A tyrosine in the first helix of Stage III sporulation protein D, from the Terrabacteria group, lies against several side chains of the nanobody (VHH) examined here. All structures and outcomes below come from computation, not from experiment.

Target sequence: MHDYIKERTIRIGKYVVETRKTVRVIAKEFGVSKSTVHKDLSERLPEINPELANQVKEVLEYHKSIRHLRGGEATRKKYKFEPENETGNHNQPKPVG

Starting nanobody: DVQLVESGGGLVQPGGSLRLSCAASGFTFSTTNVGWFRQAPGKEREFIGAIYGGVGFIYYAISERGRFTISRDNSKNTLYLQMNSLRPEDTAVYYCAASSRSGDDFSPESSFDYWGQGTLVTVSS

Predicted structure:
Amino acid sequence: MHDYIKERTIRIGKYVVETRKTVRVIAKEFGVSKSTVHKDLSERLPEINPELANQVKEVLEYHKSIRHLRGGEATRKKYKFEPENETGNHNQPKPVG
Amino acid sequence: DVQLVESGGGLVQPGGSLRLSCAASGFTFSTTNVGWFRQAPGKEREFIGAIYGGVGFIYYAISERGRFTISRDNSKNTLYLQMNSLRPEDTAVYYCAASSRSGDDFSPESSFDYWGQGTLVTVSS
């Protein structure tokens, strides 16, 4: 595996666990396509760092579950995500255009 | 529109240091992939490294690790290349580059569409 891809994959994986942002947001913030992020997290990360890959998989499965579970939102996932958003948004420059 | 203007090049002795600057305008600097390349006389253009996206993920070509540091100052729209322990082999024109498009899945150096005019670094005793 090319060194660039390995370094990017680990960095994206750690960022997913720390921030719990969606693949769409992460792709924009790293300057790569959504398909690249999916491939890094689903195909490459398990080969590089299986423990991190498991943590990332939990986040991705949570995002999938809340899209389907309008009336049955998982309470455990909800509380894990409560501290995440408002401070970070104030510190990020907004994109132009 | 998009402008990238390198500065800080010059003549330096082996073992010396230089800091190159790239003043950027005409695009959203803080979220754009920006990087450094160089081209020595008679050689192919060589990727040094880049900063990707708003998160600021930095990747260096393996050959350049340990001596060169890339950074940016979003308040000044400026990309920097700090070069230490310079060698005659580092003599080249150094280019700043940018891309607002998503990077290639496999290559750190693809999709850079905008280029400065370059600044010459000469390492000689």

Numbering runs sequentially along each chain, not by an antibody scheme. The target's tyrosine, Tyr4, meets the binder's Tyr52, Phe57 and Tyr59 from CDR2 and Pro108 from CDR3. The site also includes charged helix residues and a loop from Gly31 to Ser33. Each variant is made from the current lead, initially the starting nanobody.

## Variant 1: G53N and S102A

The binder's Gly53, in CDR2, grazes target Glu29, Phe30 and Gly31, while Ser102, in CDR3, rests on target Val32 and Ser33. As far as predicted binding goes, G53N with S102A is highly detrimental. No reliable pose emerges, so contacts cannot say which change is responsible. Both are dropped.

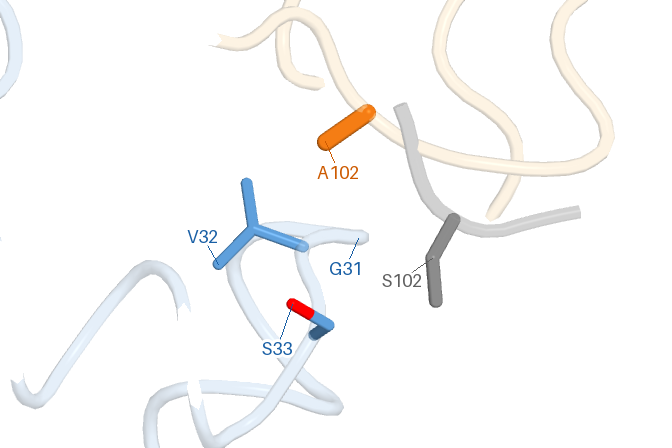
S102A is shown with the old side chain in gray, the new one in orange, and target Gly31, Val32 and Ser33 in blue. Each close-up shows one of several predicted models, with close polar atoms joined by dashes; the description keeps to bonds found in a majority of the models.

## Variant 2: N33Q and F106T

Asn33 in CDR1 hydrogen-bonds to the target's Gly31 backbone, and Phe106 in CDR3 brushes target Tyr4, Ile5, Lys39 and Arg44. Next to the current lead, the N33Q and F106T variant is predicted to bind worse. Gln33 bonds to target Tyr4 instead, Thr106 makes only faint contact, and the pose shifts. The longer amide may misplace the bond, but neither change is isolated and neither is kept.

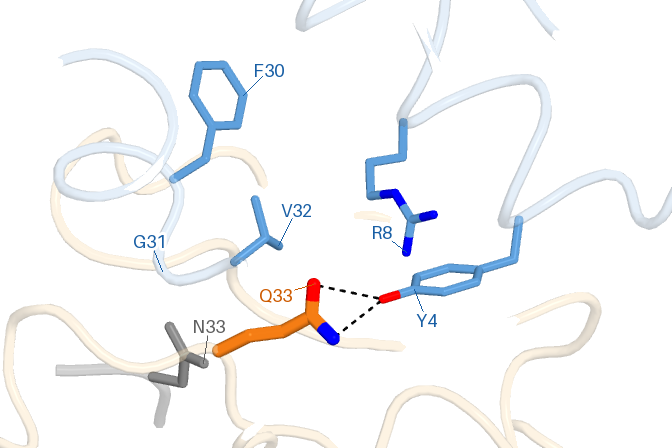
N33Q is shown with target Tyr4, Phe30 and Gly31.

## Variant 3: S102P

Binder Ser102, against target Val32 and Ser33, now becomes proline. In modelled binding, S102P makes the nanobody superior to the current lead, and it is carried forward. Pro102 touches the same residues. Because its ring restricts the backbone, it may hold CDR3 in a shape that suits the target's loop.

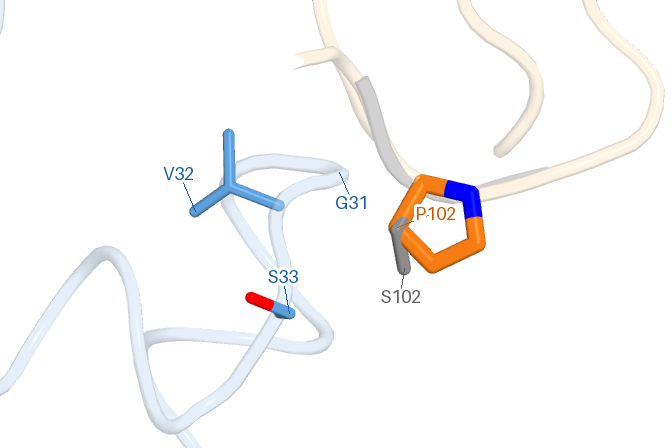
S102P is shown beside target Gly31, Val32 and Ser33.

## Variant 4: G54R and F106L

Let's talk about G54R and F106L. Gly54 in CDR2 shares a backbone hydrogen bond with target Glu29, and binder Phe106 now leans on target Ile5. Together the changes help predicted binding, and both join the current lead.

Arg54 keeps the backbone bond and adds a salt bridge to Glu29, despite the target's positive Lys21 nearby. Leu106 makes only light contact. Binder Asp105 settles on target Thr36, losing its salt bridge to Arg8 but escaping the negative Asp40. The new Glu29 bridge is a plausible cause, though either change could contribute.

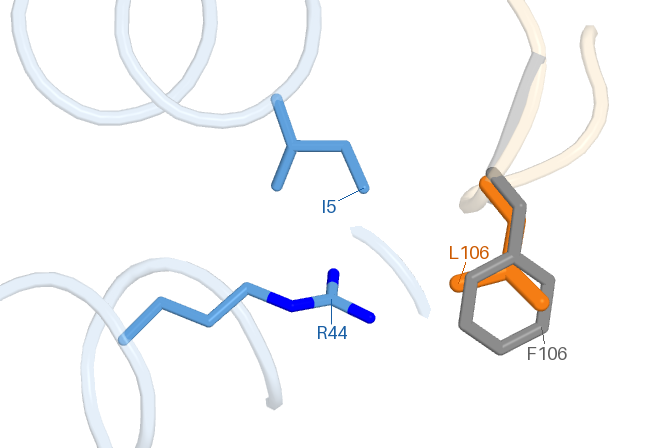
F106L is shown with target Ile5 and Arg44.

## Variant 5: Y59L

Tyr59 in CDR2 lies across target Asp3, Tyr4 and Glu7. Modelled with the target, the Y59L variant is a much weaker binder and is discarded. Leu59 contacts target Glu7 and Arg8, while binder Tyr52 and Phe57 leave Tyr4 and framework Arg65 loses its salt bridge to Asp3. The broad ring probably helps organize its neighbors along this helix.

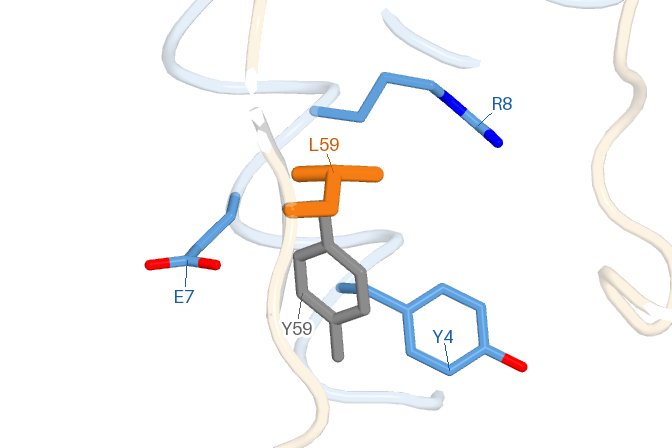
Y59L is shown with target Tyr4, Glu7 and Arg8, with the old binder overlaid on the new pose.

## Variant 6: R54K and P108V

Binder Arg54 pairs with target Glu29, and Pro108 in CDR3 sits against target Tyr4. For predicted binding, R54K with P108V is detrimental, so the current lead stands. Lys54 retains the backbone bond without the salt bridge, Val108 finds no lasting contact, and other CDR3 contacts rearrange. Either loss could explain the result, and positive charge alone does not seem to secure the Glu29 bridge.

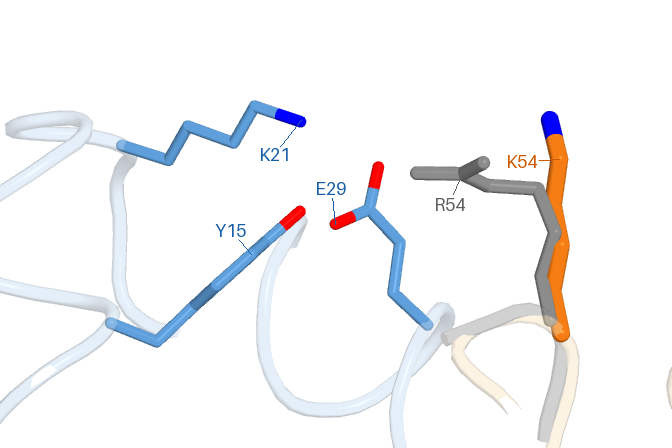
R54K is shown near target Tyr15, Lys21 and Glu29.

## Variant 7: N33I

Binder Asn33, the hydrogen-bond partner of the target's Gly31 backbone, becomes isoleucine. Compared with the current lead, N33I is expected to bind far worse and is not kept. Ile33 only skims Gly31, and binder Asp105 loses its contacts with target Arg8 and Thr36. A hydrocarbon side chain cannot replace the amide's hydrogen bond, which likely helps seat the target's loop.

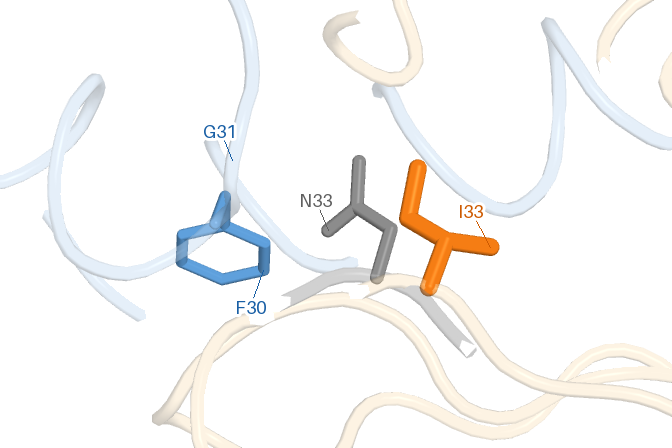
N33I is shown beside target Phe30 and Gly31.

## Variant 8: D105Y

Asp105 in CDR3 forms salt bridges with target Lys39 and Arg44, touches Thr36 and makes a backbone hydrogen bond with Arg8. By prediction, D105Y leaves the binder far inferior to the current lead, so aspartate stays. Tyr105 keeps only the Arg8 bond. Neighboring CDR3 residues find new partners, but these apparently cannot make up for removing a negative charge from a basic patch.

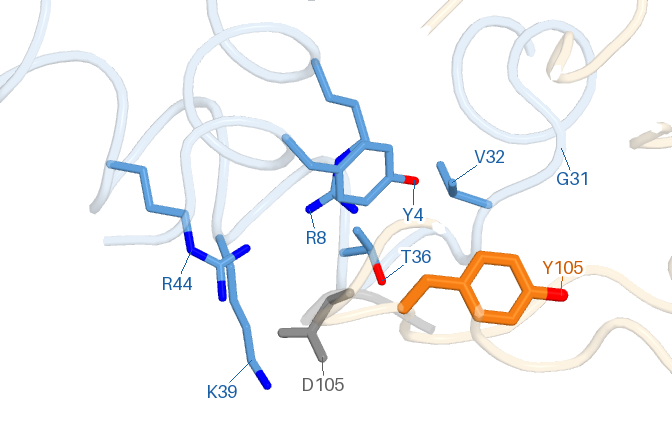
D105Y is shown among target Arg8, Thr36, Lys39 and Arg44.

## Variant 9: L106I

Consider L106I, which replaces a CDR3 leucine in glancing contact with target Tyr4, Ile5, Arg8 and Arg44. It leaves predicted binding about the same, and leucine is retained. Ile106 fits more closely against Ile5 without evident benefit, suggesting that either aliphatic shape serves here.

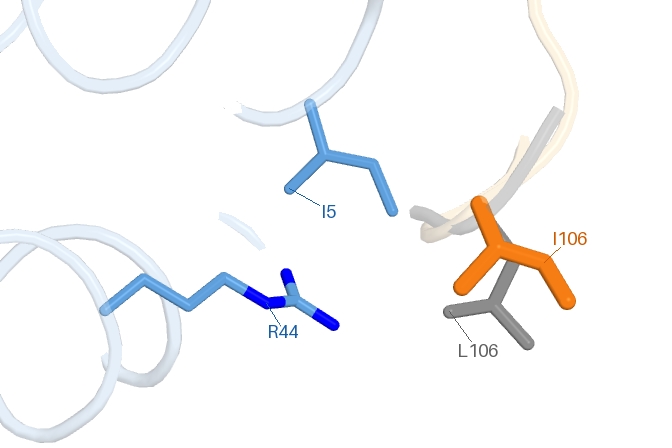
L106I is shown with target Ile5 and Arg44.

## Variant 10: P102M

Binder Pro102 rests on target Val32 and Ser33. In the modelled complex, the P102M variant appears to be a weaker binder and is set aside. Met102 contacts target Gly31 and Val32. The long, flexible side chain still finds a surface, but presumably lacks proline's restraint on the loop.

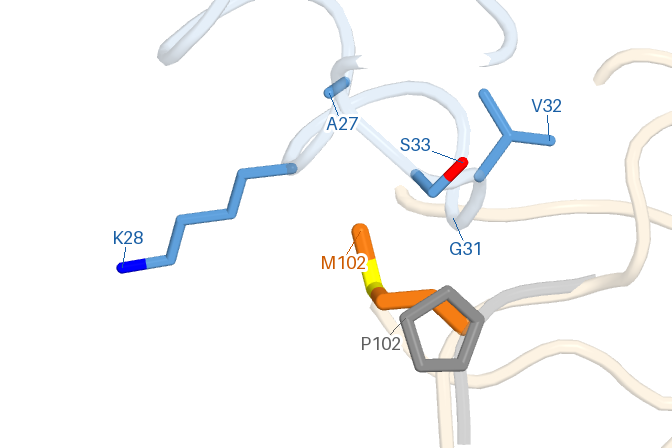
P102M is shown near target Lys28, Gly31, Val32 and Ser33.

## Variant 11: Y52R

Tyr52 in CDR2 presses against target Tyr4. Where computed binding is concerned, Y52R is strongly detrimental and is dropped. Arg52 hydrogen-bonds to Tyr4, but the binder moves and its Arg65 loses the salt bridge to target Asp3. A polar link seems a poor substitute for aromatic packing here.

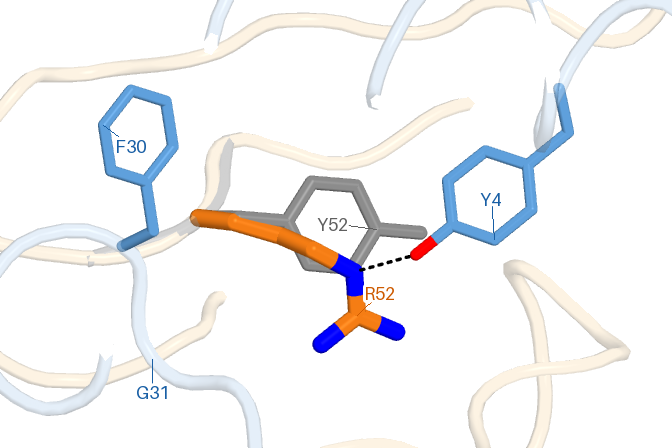
Y52R is shown with target Tyr4, Phe30 and Gly31, with the old binder overlaid on the new pose.

## Variant 12: G53K and Y59L

Binder Gly53 lightly touches target Glu29 through Gly31, and binder Tyr59 covers target Asp3, Tyr4 and Glu7. Against the current lead, G53K with Y59L is predicted to bind far worse, and neither is kept. There is no dependable pose to inspect. Y59L already fares badly alone, so the lysine's share is unknown.

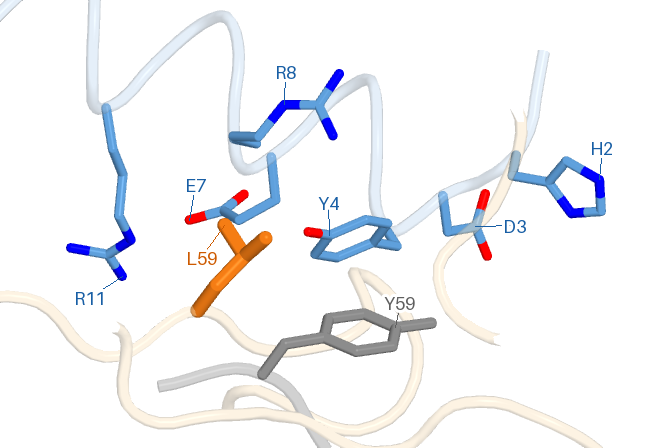
Y59L is shown with target Asp3, Tyr4, Glu7 and Arg8.

## Variant 13: F57Y

Phe57 in CDR2 nestles among target Tyr4, Glu7, Arg8, Arg11 and Phe30. In expected affinity, F57Y makes the binder inferior to the current lead, which stands. Tyr57 gains a hydrogen bond to Glu7 but loses Phe30. Accommodating the hydroxyl may draw the ring away from a more valuable hydrophobic contact.

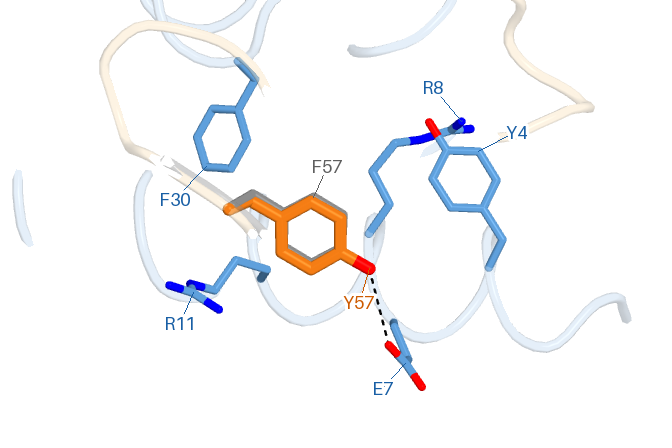
F57Y is shown among target Tyr4, Glu7, Arg8, Arg11 and Phe30.

## Variant 14: P102S

Now take P102S, which restores the binder's original serine where proline meets target Val32 and Ser33. It hurts predicted binding, so proline stays. Ser102 holds only Val32, and although binder Leu106 closes on target Ile5, Asp105 loses its bridges to target Lys39 and Arg44. These effects along CDR3 support the idea that proline shapes the loop.

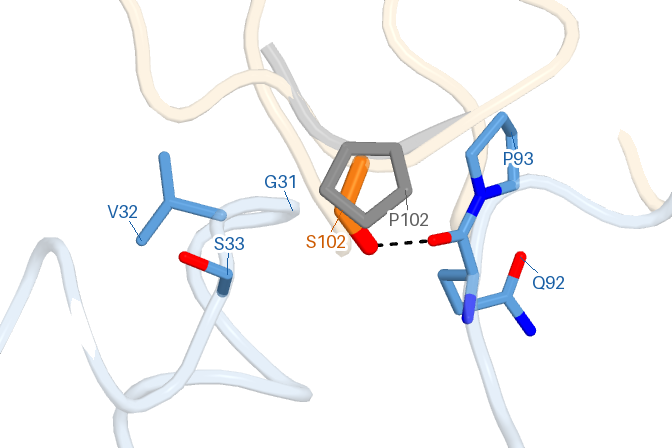
P102S is shown with target Gly31, Val32 and Ser33, with the old binder overlaid on the new pose.

## Variant 15: V34M

Val34 in CDR1 has no consistent contact with the target. The V34M variant, modelled in complex, is seemingly a stronger binder and becomes the current lead. Met34 makes no stable contact either. In CDR3, Asp104 gains a backbone hydrogen bond with target Arg8, while Asp105 regains its Arg8 salt bridge, leaving target Thr36 and nearing Asp40. The effect is presumably indirect, perhaps through the nanobody's internal packing, but the contacts do not establish how.

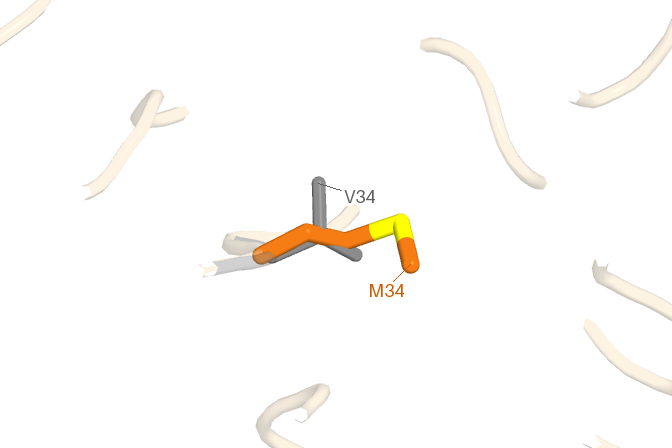
V34M is shown with no target residue close enough to draw.

## Variant 16: G53M and Y59W

Binder Gly53 skirts target Glu29 through Gly31, while binder Tyr59 spans target Asp3, Tyr4 and Glu7. For modelled binding, G53M with Y59W is severely detrimental, and both are discarded. Met53 finds no stable partner, Trp59 loses Asp3, and in the displaced pose binder Arg54 gives up both bonds to target Glu29. Extra bulk at either position could be responsible.

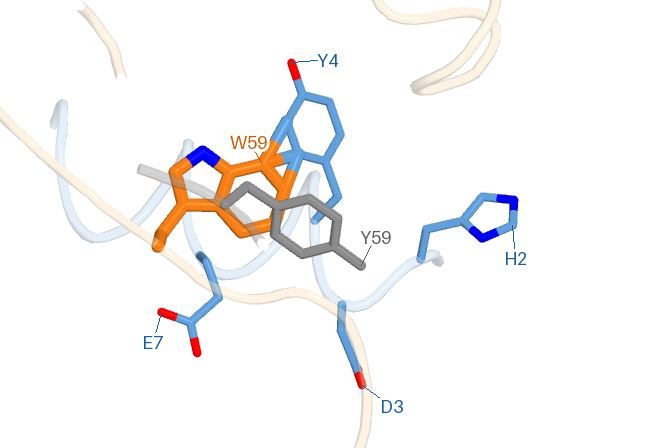
Y59W is shown with target His2, Asp3, Tyr4 and Glu7.

## The resulting design

The best design carries V34M, G54R, S102P and F106L. Its interface is confidently modelled, and it is predicted to bind far better than the starting nanobody.

Final sequence: DVQLVESGGGLVQPGGSLRLSCAASGFTFSTTNMGWFRQAPGKEREFIGAIYGRVGFIYYAISERGRFTISRDNSKNTLYLQMNSLRPEDTAVYYCAASSRPGDDLSPESSFDYWGQGTLVTVSS

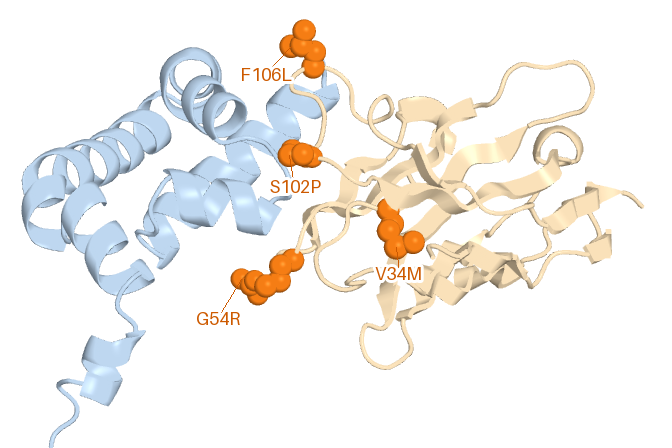
The whole final complex is shown with the target in pale blue, the binder in pale orange and the changed side chains as orange spheres.

## What this target wants

The predictions favor an aromatic face against the target's first helix, with binder Tyr52, Phe57 and Tyr59 joining Pro108 around target Tyr4. They also favor matching charges: binder Asp105 against target Arg8, Lys39 and Arg44, binder Arg65 against Asp3 and Glu7, and probably binder Arg54 against Glu29, though its gain comes together with Leu106.

At the target's loop, the models prefer a short amide at binder position 33 and a rigid proline at 102. Methionine at 34 appears to help indirectly, and 106 accepts leucine or isoleucine.

The predictions argue against removing the rings at binder positions 52 and 59, adding a hydroxyl at 57, or losing the acid at 105. Gly53 is prudently left alone, since every variant replacing it fares far worse, although each also carries another change.